The chemical problem at this site is how to cover a surface where greasy and polar groups sit side by side. The target, the UPF0102 protein BWI96_20670 from Cytophagales, presents a helix in which leucine and isoleucine mingle with lysine and glutamine, along with nearby strands and a loop carrying positive charges. A binder has to bury carbon there without stranding groups that need hydrogen bonds.

Target sequence: MKPIVGFTFKSCHLSFTFHQPTLNFVLTTTQLGQKGEALAAQILQAKGYEIIHQNYRAGRAEIDLIARKDDWILFVEVKTRTNLSYGYPESFVSPKKIERIKKAADQFVYETNWRGNIRFDVIAISMSRTKTEIEHFEDAL

Starting binder, a 112-residue nanobody: EVQLVESGGGLVQAGGSLRLSCVASGITIEYETMAWYRQPPGNERDWVATIADGLTYYADSVKGRFTVSRDNAKNTLYLQMNSLEPEDTATYYCWDLWLDIWGQGTLVTVSS

Predicted starting complex, target first:
Amino acid sequence: MKPIVGFTFKSCHLSFTFHQPTLNFVLTTTQLGQKGEALAAQILQAKGYEIIHQNYRAGRAEIDLIARKDDWILFVEVKTRTNLSYGYPESFVSPKKIERIKKAADQFVYETNWRGNIRFDVIAISMSRTKTEIEHFEDAL
Amino acid sequence: EVQLVESGGGLVQAGGSLRLSCVASGITIEYETMAWYRQPPGNERDWVATIADGLTYYADSVKGRFTVSRDNAKNTLYLQMNSLEPEDTATYYCWDLWLDIWGQGTLVTVSS
Repeated sequence: MKPIVGFTFKSCHLSFTFHQPTLNFVLTTTQLGQKGEALAAQILQAKGYEIIHQNYRAGRAEIDLIARKDDWILFVEVKTRTNLSYGYPESFVSPKKIERIKKAADQFVYETNWRGNIRFDVIAISMSRTKTEIEHFEDAL
Repeated sequence: EVQLVESGGGLVQAGGSLRLSCVASGITIEYETMAWYRQPPGNERDWVATIADGLTYYADSVKGRFTVSRDNAKNTLYLQMNSLEPEDTATYYCWDLWLDIWGQGTLVTVSS
């Protein structure tokens, strides 16, 4: 990710704090992931899903989003990057990651006594300050 | 200093329409991913609508009745609300995803 705004445009001693959102230059991987997850949740809600968990943990395993619509629960992995030009391979979730996701999903199903359908999806987001591309891969794990 | 200032709230009868505005200063909103949220009295803040890179997304409860848009020349985000119902009563907030900043909100009351 390249800086999109220099901080030469504002003073430090007046209304300094916006010049200080050097967030326009650099986001940590964690900050970018959090923004991607927020947007993914909104996309799922736009498709009629209720978000029932964010960052669900079961031991060492975690699921980015758990969503429900009718008799379906989705366990969703969110992949966020800043480079839209690469084409985002939806299937590139490591076997260990897949195992962890399915383990956490099994725990959730057990804890809630869920008897409906489940599906494992990936939402891939490529985003910058000025451009956002979103792909939702159903049943991708 | 970046600020988002909502306006256009008020009292309206069920079935009526209202347009909310969110005027941004200190940032050009043309390329921002922005959203409207609402907080009904005594409840948590709920997502309403998002505009990202020319695409728009809506919560099921407002789909077909609400339209999010922006006017780049006025640096303003809009929420057009039609066919209002008492359940739409809330304080409405404008939000910028990238900066994670909120406006102070504008109250909409829909009477039956």

Numbering runs sequentially along each chain and follows no antibody scheme. All structures and changes in binding here were computed, and none was measured.

At the start, the binder's CDR3 held the target's Lys35 through the backbones of Leu97 and Trp98, while the Trp98 ring lay against target Leu27, Leu32, Met127, Ser128 and Arg129. The binder's Tyr37 and Thr50 hydrogen bonded to target Gln42, and its Trp47, Tyr57 and Lys63 met the helix around Ala46. In CDR1, Tyr31 and Glu32 touched the target loop at Thr130 and Arg129. Each design was built on the current lead and compared with it, beginning with this sequence.

The first design was L97F, and the prediction was that the binder would bind far worse. Leu97 in CDR3 had rested against target Lys35 and bonded to it through its backbone. With phenylalanine there was no reliable pose, so no new contacts could be read. A rigid ring may have been too bulky for a spot that suited a branched leucine. The swap was dropped.

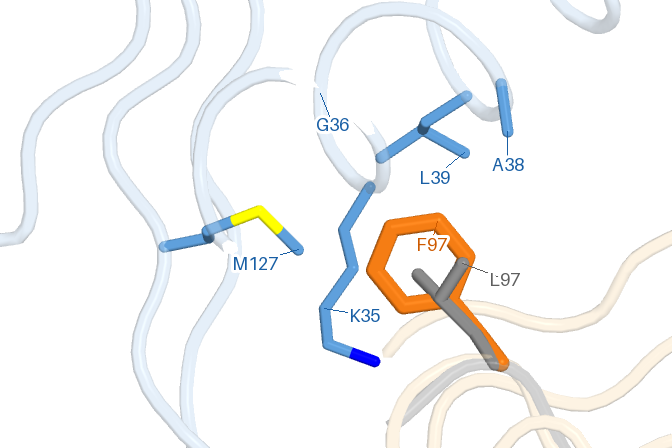
L97F laid onto the earlier pose near target Lys35, Leu39 and Met127, with the old side chain gray, the new one orange and target residues blue. Here and below, any dashes link polar atoms that lie close in one sampled model; some don't hold up in repeat predictions, and the text doesn't count them.

With Y57S, predicted binding weakened sharply. Tyr57 in CDR2 had covered target Ile43, Ala46 and Ile134, a nonpolar patch spanning helix and strand. The serine variant could not be placed with confidence. Serine keeps a hydroxyl but has almost no surface to bury, which probably left that patch uncovered. Tyr57 stayed.

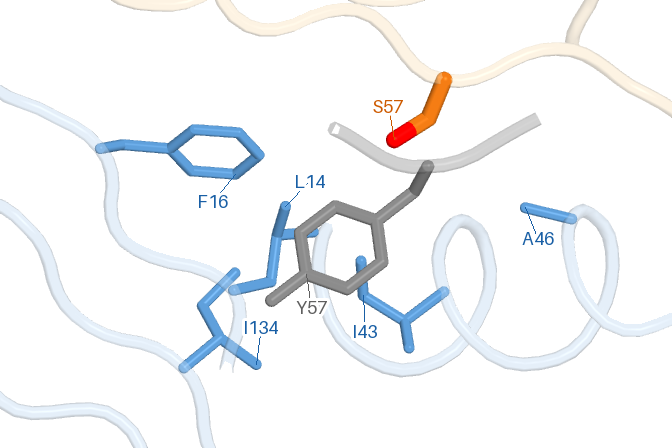
Y57S with target Ile43, Ala46 and Ile134 among the residues drawn.

G26L came out as affinity-preserving in the modelling. Neither glycine nor leucine at this CDR1 position kept a steady hold on the target, although the pose shifted. Extra hydrophobic surface presumably earns little with nothing to lie against, and the current lead was retained.

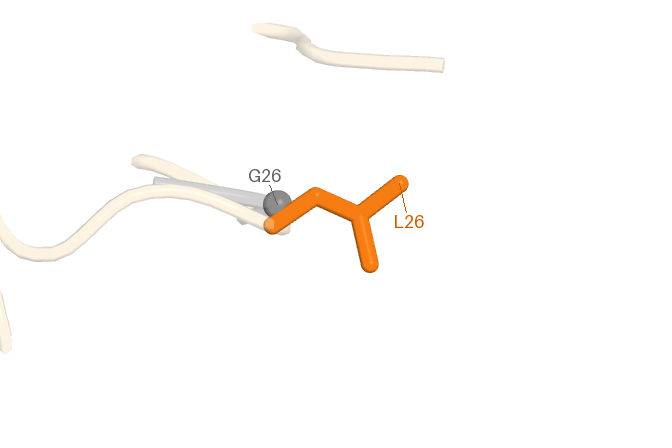
G26L with the old binder laid onto the new pose, and no target residue close enough to draw.

In this binder, Y57R greatly reduced predicted binding. The tyrosine's contacts with target Ile43, Ala46 and Ile134 gave way to an uncertain pose. Arginine has the length that serine lacks, but it brings a charge to a greasy patch. Taken together, the two swaps suggested that this position needed a broad, uncharged face, so tyrosine remained.

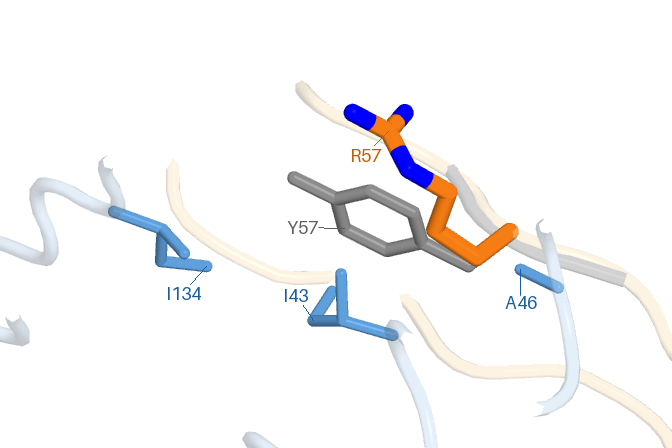
Y57R laid onto the earlier pose beside target Ile43, Ala46 and Ile134.

Swapped into the current lead, A52V boosted computed binding. Ala52 in CDR2 had made no lasting contact, whereas valine settled against Thr132 on the target strand, and the pose shifted. Threonine offers a methyl group as well as a hydroxyl, and valine's extra carbons plausibly closed a small gap beside it. This design became the current lead.

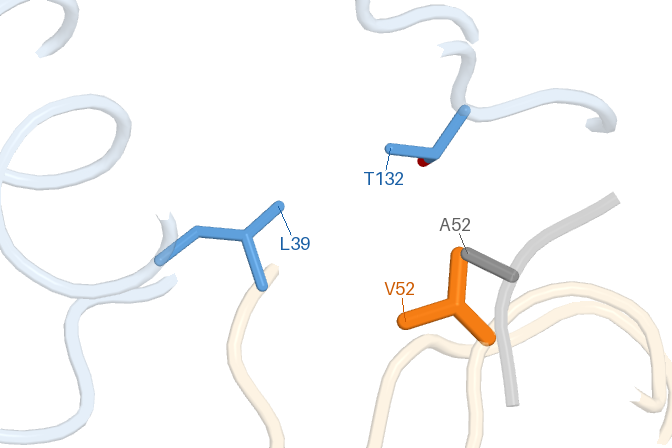
A52V next to target Leu39 and Thr132.

L97F, tried on the Val52 background, seemed to hurt predicted binding badly. Leu97 was still leaning on target Lys35, and the phenylalanine variant again yielded no trustworthy pose. The change in CDR2 had apparently made no room for a ring in CDR3, and leucine was kept.

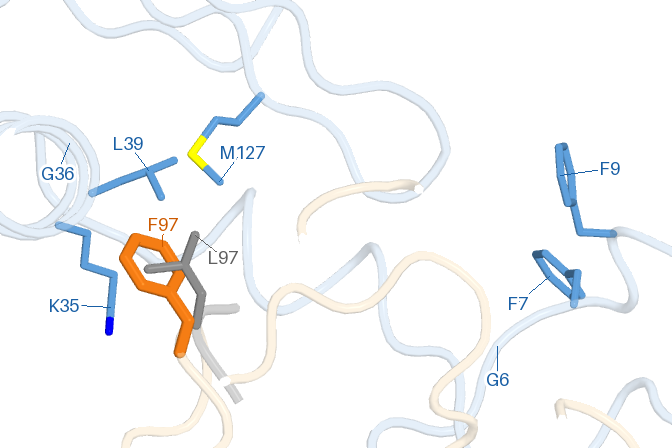
L97F among target residues including Lys35, Gly36, Leu39 and Met127.

Once L55R was made, the binder was expected to bind better. Leu55 in CDR2 had no steady partner, but arginine hydrogen bonded to the backbone of target Thr132, with another shift in pose. A long, flexible donor can reach a backbone carbonyl that leucine has no means of satisfying. That bond was a likely source of the gain, and Arg55 joined Val52 in the current lead.

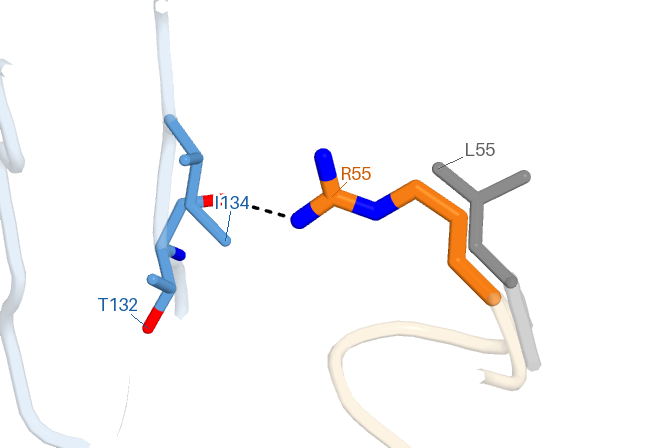
L55R beside target Thr132 and Ile134.

With L97F on that background, modelled binding fell steeply. This time there was a pose to inspect. Phe97 kept both the backbone bond and the side-chain contact that leucine had with target Lys35, and it also reached Met127. The contacts alone did not explain the loss. Crowding was a reasonable guess, since touching more residues does not guarantee a comfortable fit. Leu97 stayed.

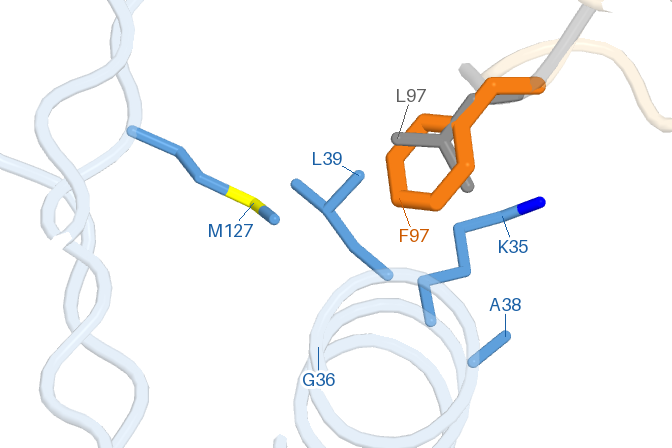
L97F with target Lys35, Gly36, Ala38, Leu39 and Met127.

The pair T33I/L99M was computed to be affinity-enhancing. Thr33 in CDR1 had only grazed target Leu39 and Thr132, while isoleucine sat firmly against both. In CDR3, Leu99 had brushed target Leu23, Lys35 and Arg129, and methionine made no steady contact. The binder's Trp98 also gained packing against target Leu32 and Lys35 while losing it at Ser128.

Isoleucine keeps threonine's branched shape and replaces the hydroxyl with more hydrocarbon, which should suit a leucine neighbor. Still, neither swap was tested alone, so the gain belonged to the pair. Both were carried forward.

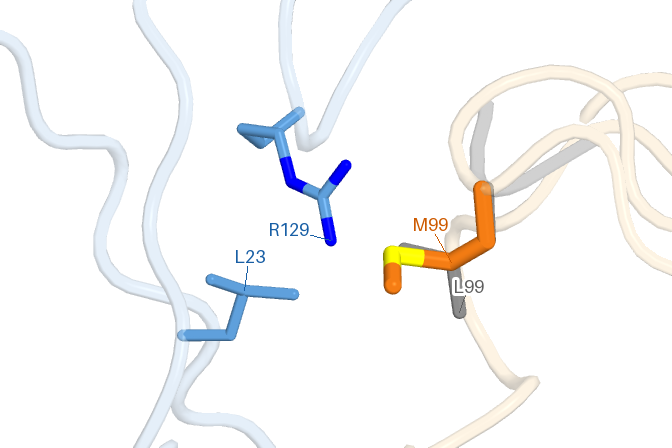
The L99M swap of the pair, near target Leu23 and Arg129.

In this updated binder, L97F cut predicted binding severely. Phenylalanine again preserved leucine's hold on target Lys35 and added Met127, and the pose moved. No lost contact at this position accounted for the result, though the movement was consistent with a ring that fitted awkwardly. The current lead stood.

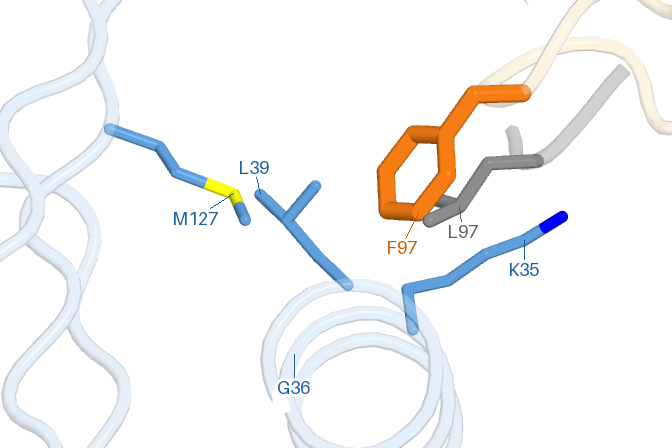
L97F alongside target Lys35, Gly36, Leu39 and Met127.

Introduced into the current lead, T28S left computed binding about the same. This CDR1 position had no persistent target contact as either threonine or serine, so removing a methyl group probably cost the interface nothing. The swap was not kept.

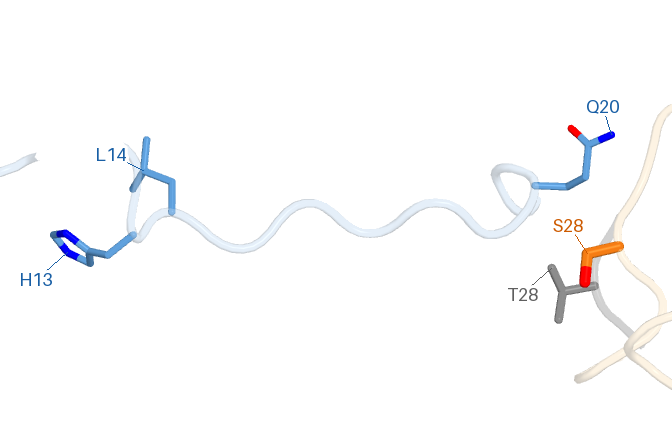
T28S with target His13, Leu14 and Gln20.

E32Q seemed not to matter for predicted binding. Glu32 in CDR1 had formed a salt bridge with target Arg129 in the starting design, but by now it had no steady contact. Glutamine picked up a hydrogen bond to target Gln20. Such a bond may do little more than replace one to water, and Glu32 was retained.

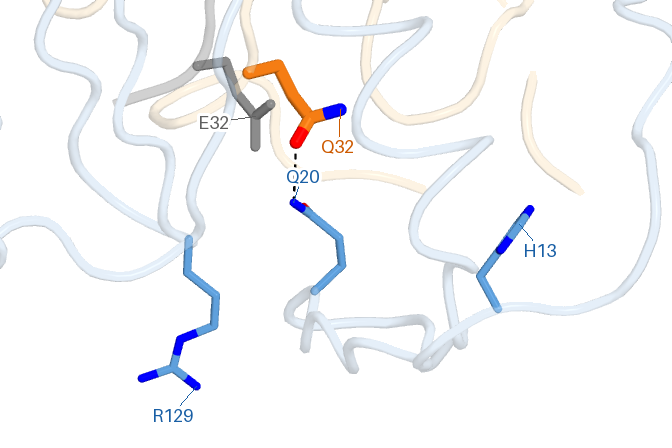
E32Q near target His13, Gln20 and Arg129.

If T50N was made, the binder was predicted to bind far worse. Thr50 in CDR2 had hydrogen bonded to target Gln42, and the asparagine variant had no dependable pose. Asparagine can also form hydrogen bonds, but its polar atoms lie farther out and it lacks threonine's methyl group. The inference was that exact geometry mattered here, and Thr50 stayed.

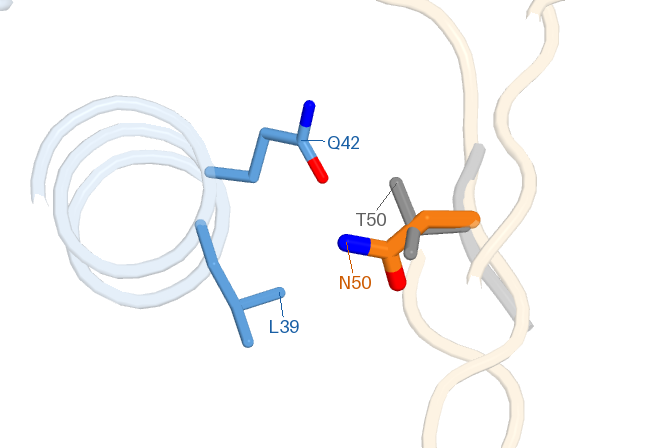
T50N laid onto the earlier pose beside target Leu39 and Gln42.

With E32Q/L97F, expected binding dropped a long way. Position 32 had no steady contact before or after. Phe97 kept leucine's interactions with target Lys35 and added Met127, but the binder's neighboring Trp98 lost its backbone bond to Lys35. Since E32Q alone had been neutral and L97F alone had been costly on this same lead, phenylalanine was the likely cause, perhaps by displacing the loop. Neither swap was adopted.

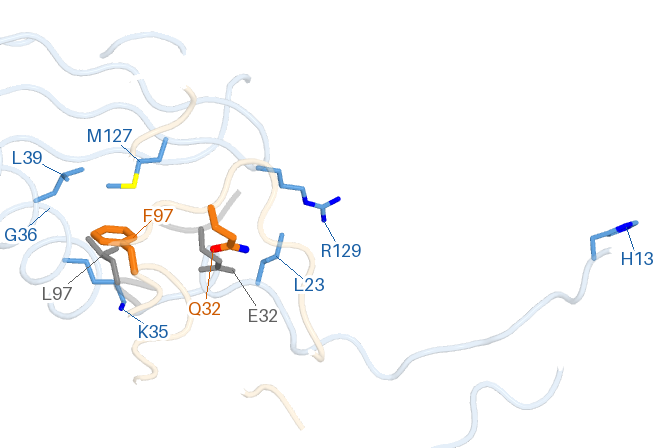
E32Q/L97F with target residues including His13, Lys35, Met127 and Arg129.

Y31R was scored as affinity-preserving by the prediction. Tyr31 in CDR1 had lain against target Thr130, whereas arginine only skimmed Arg129 and Thr130. Trading that packing for a charge at little cost suggested a peripheral contact. The current lead was unchanged.

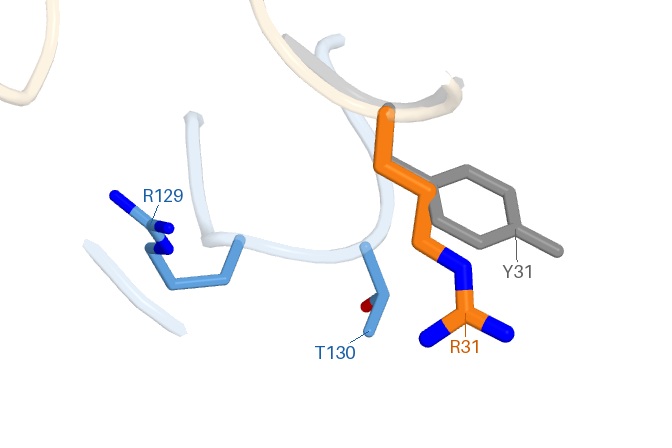
Y31R beside target Arg129 and Thr130.

The best design overall carried T33I/A52V/L55R/L99M. It was predicted to bind far better than the start, with a confidently modelled interface.

Its sequence: EVQLVESGGGLVQAGGSLRLSCVASGITIEYEIMAWYRQPPGNERDWVATIVDGRTYYADSVKGRFTVSRDNAKNTLYLQMNSLEPEDTATYYCWDLWMDIWGQGTLVTVSS

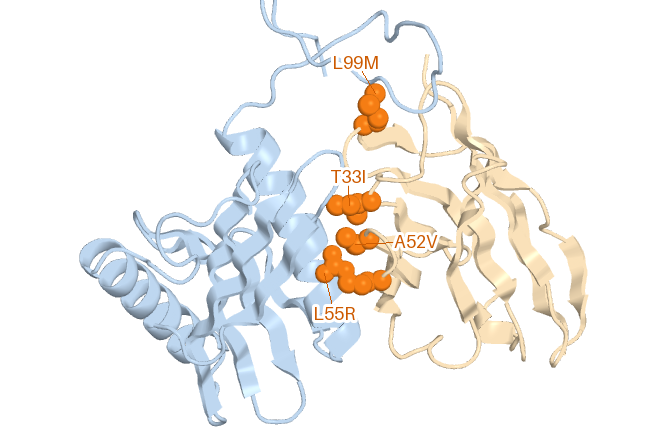
The whole final complex, with the target pale blue, the binder pale orange and side chains that differ from the start as orange spheres.

For this target, the predictions favored a close fit along the helix. That meant leucine at binder position 97 against target Lys35, threonine at 50 bonding to Gln42, and tyrosine at 57 covering Ile43 and Ala46. The binder's Trp98, Tyr37, Trp47 and Lys63 also carried the interface, although they were never varied.

The predicted gains clustered around target Thr132. They favored a small branched side chain at binder position 52 and a long hydrogen bond donor at 55, where Arg55 joined Asp53 in engaging the target backbone. Isoleucine at 33, spanning target Leu39 and Thr132, was supported only together with Met99. The swaps tried at 26, 28, 31 and 32 made little difference. What the predictions argued against was phenylalanine at 97, a tiny or positively charged side chain at 57, and asparagine in place of the threonine at 50.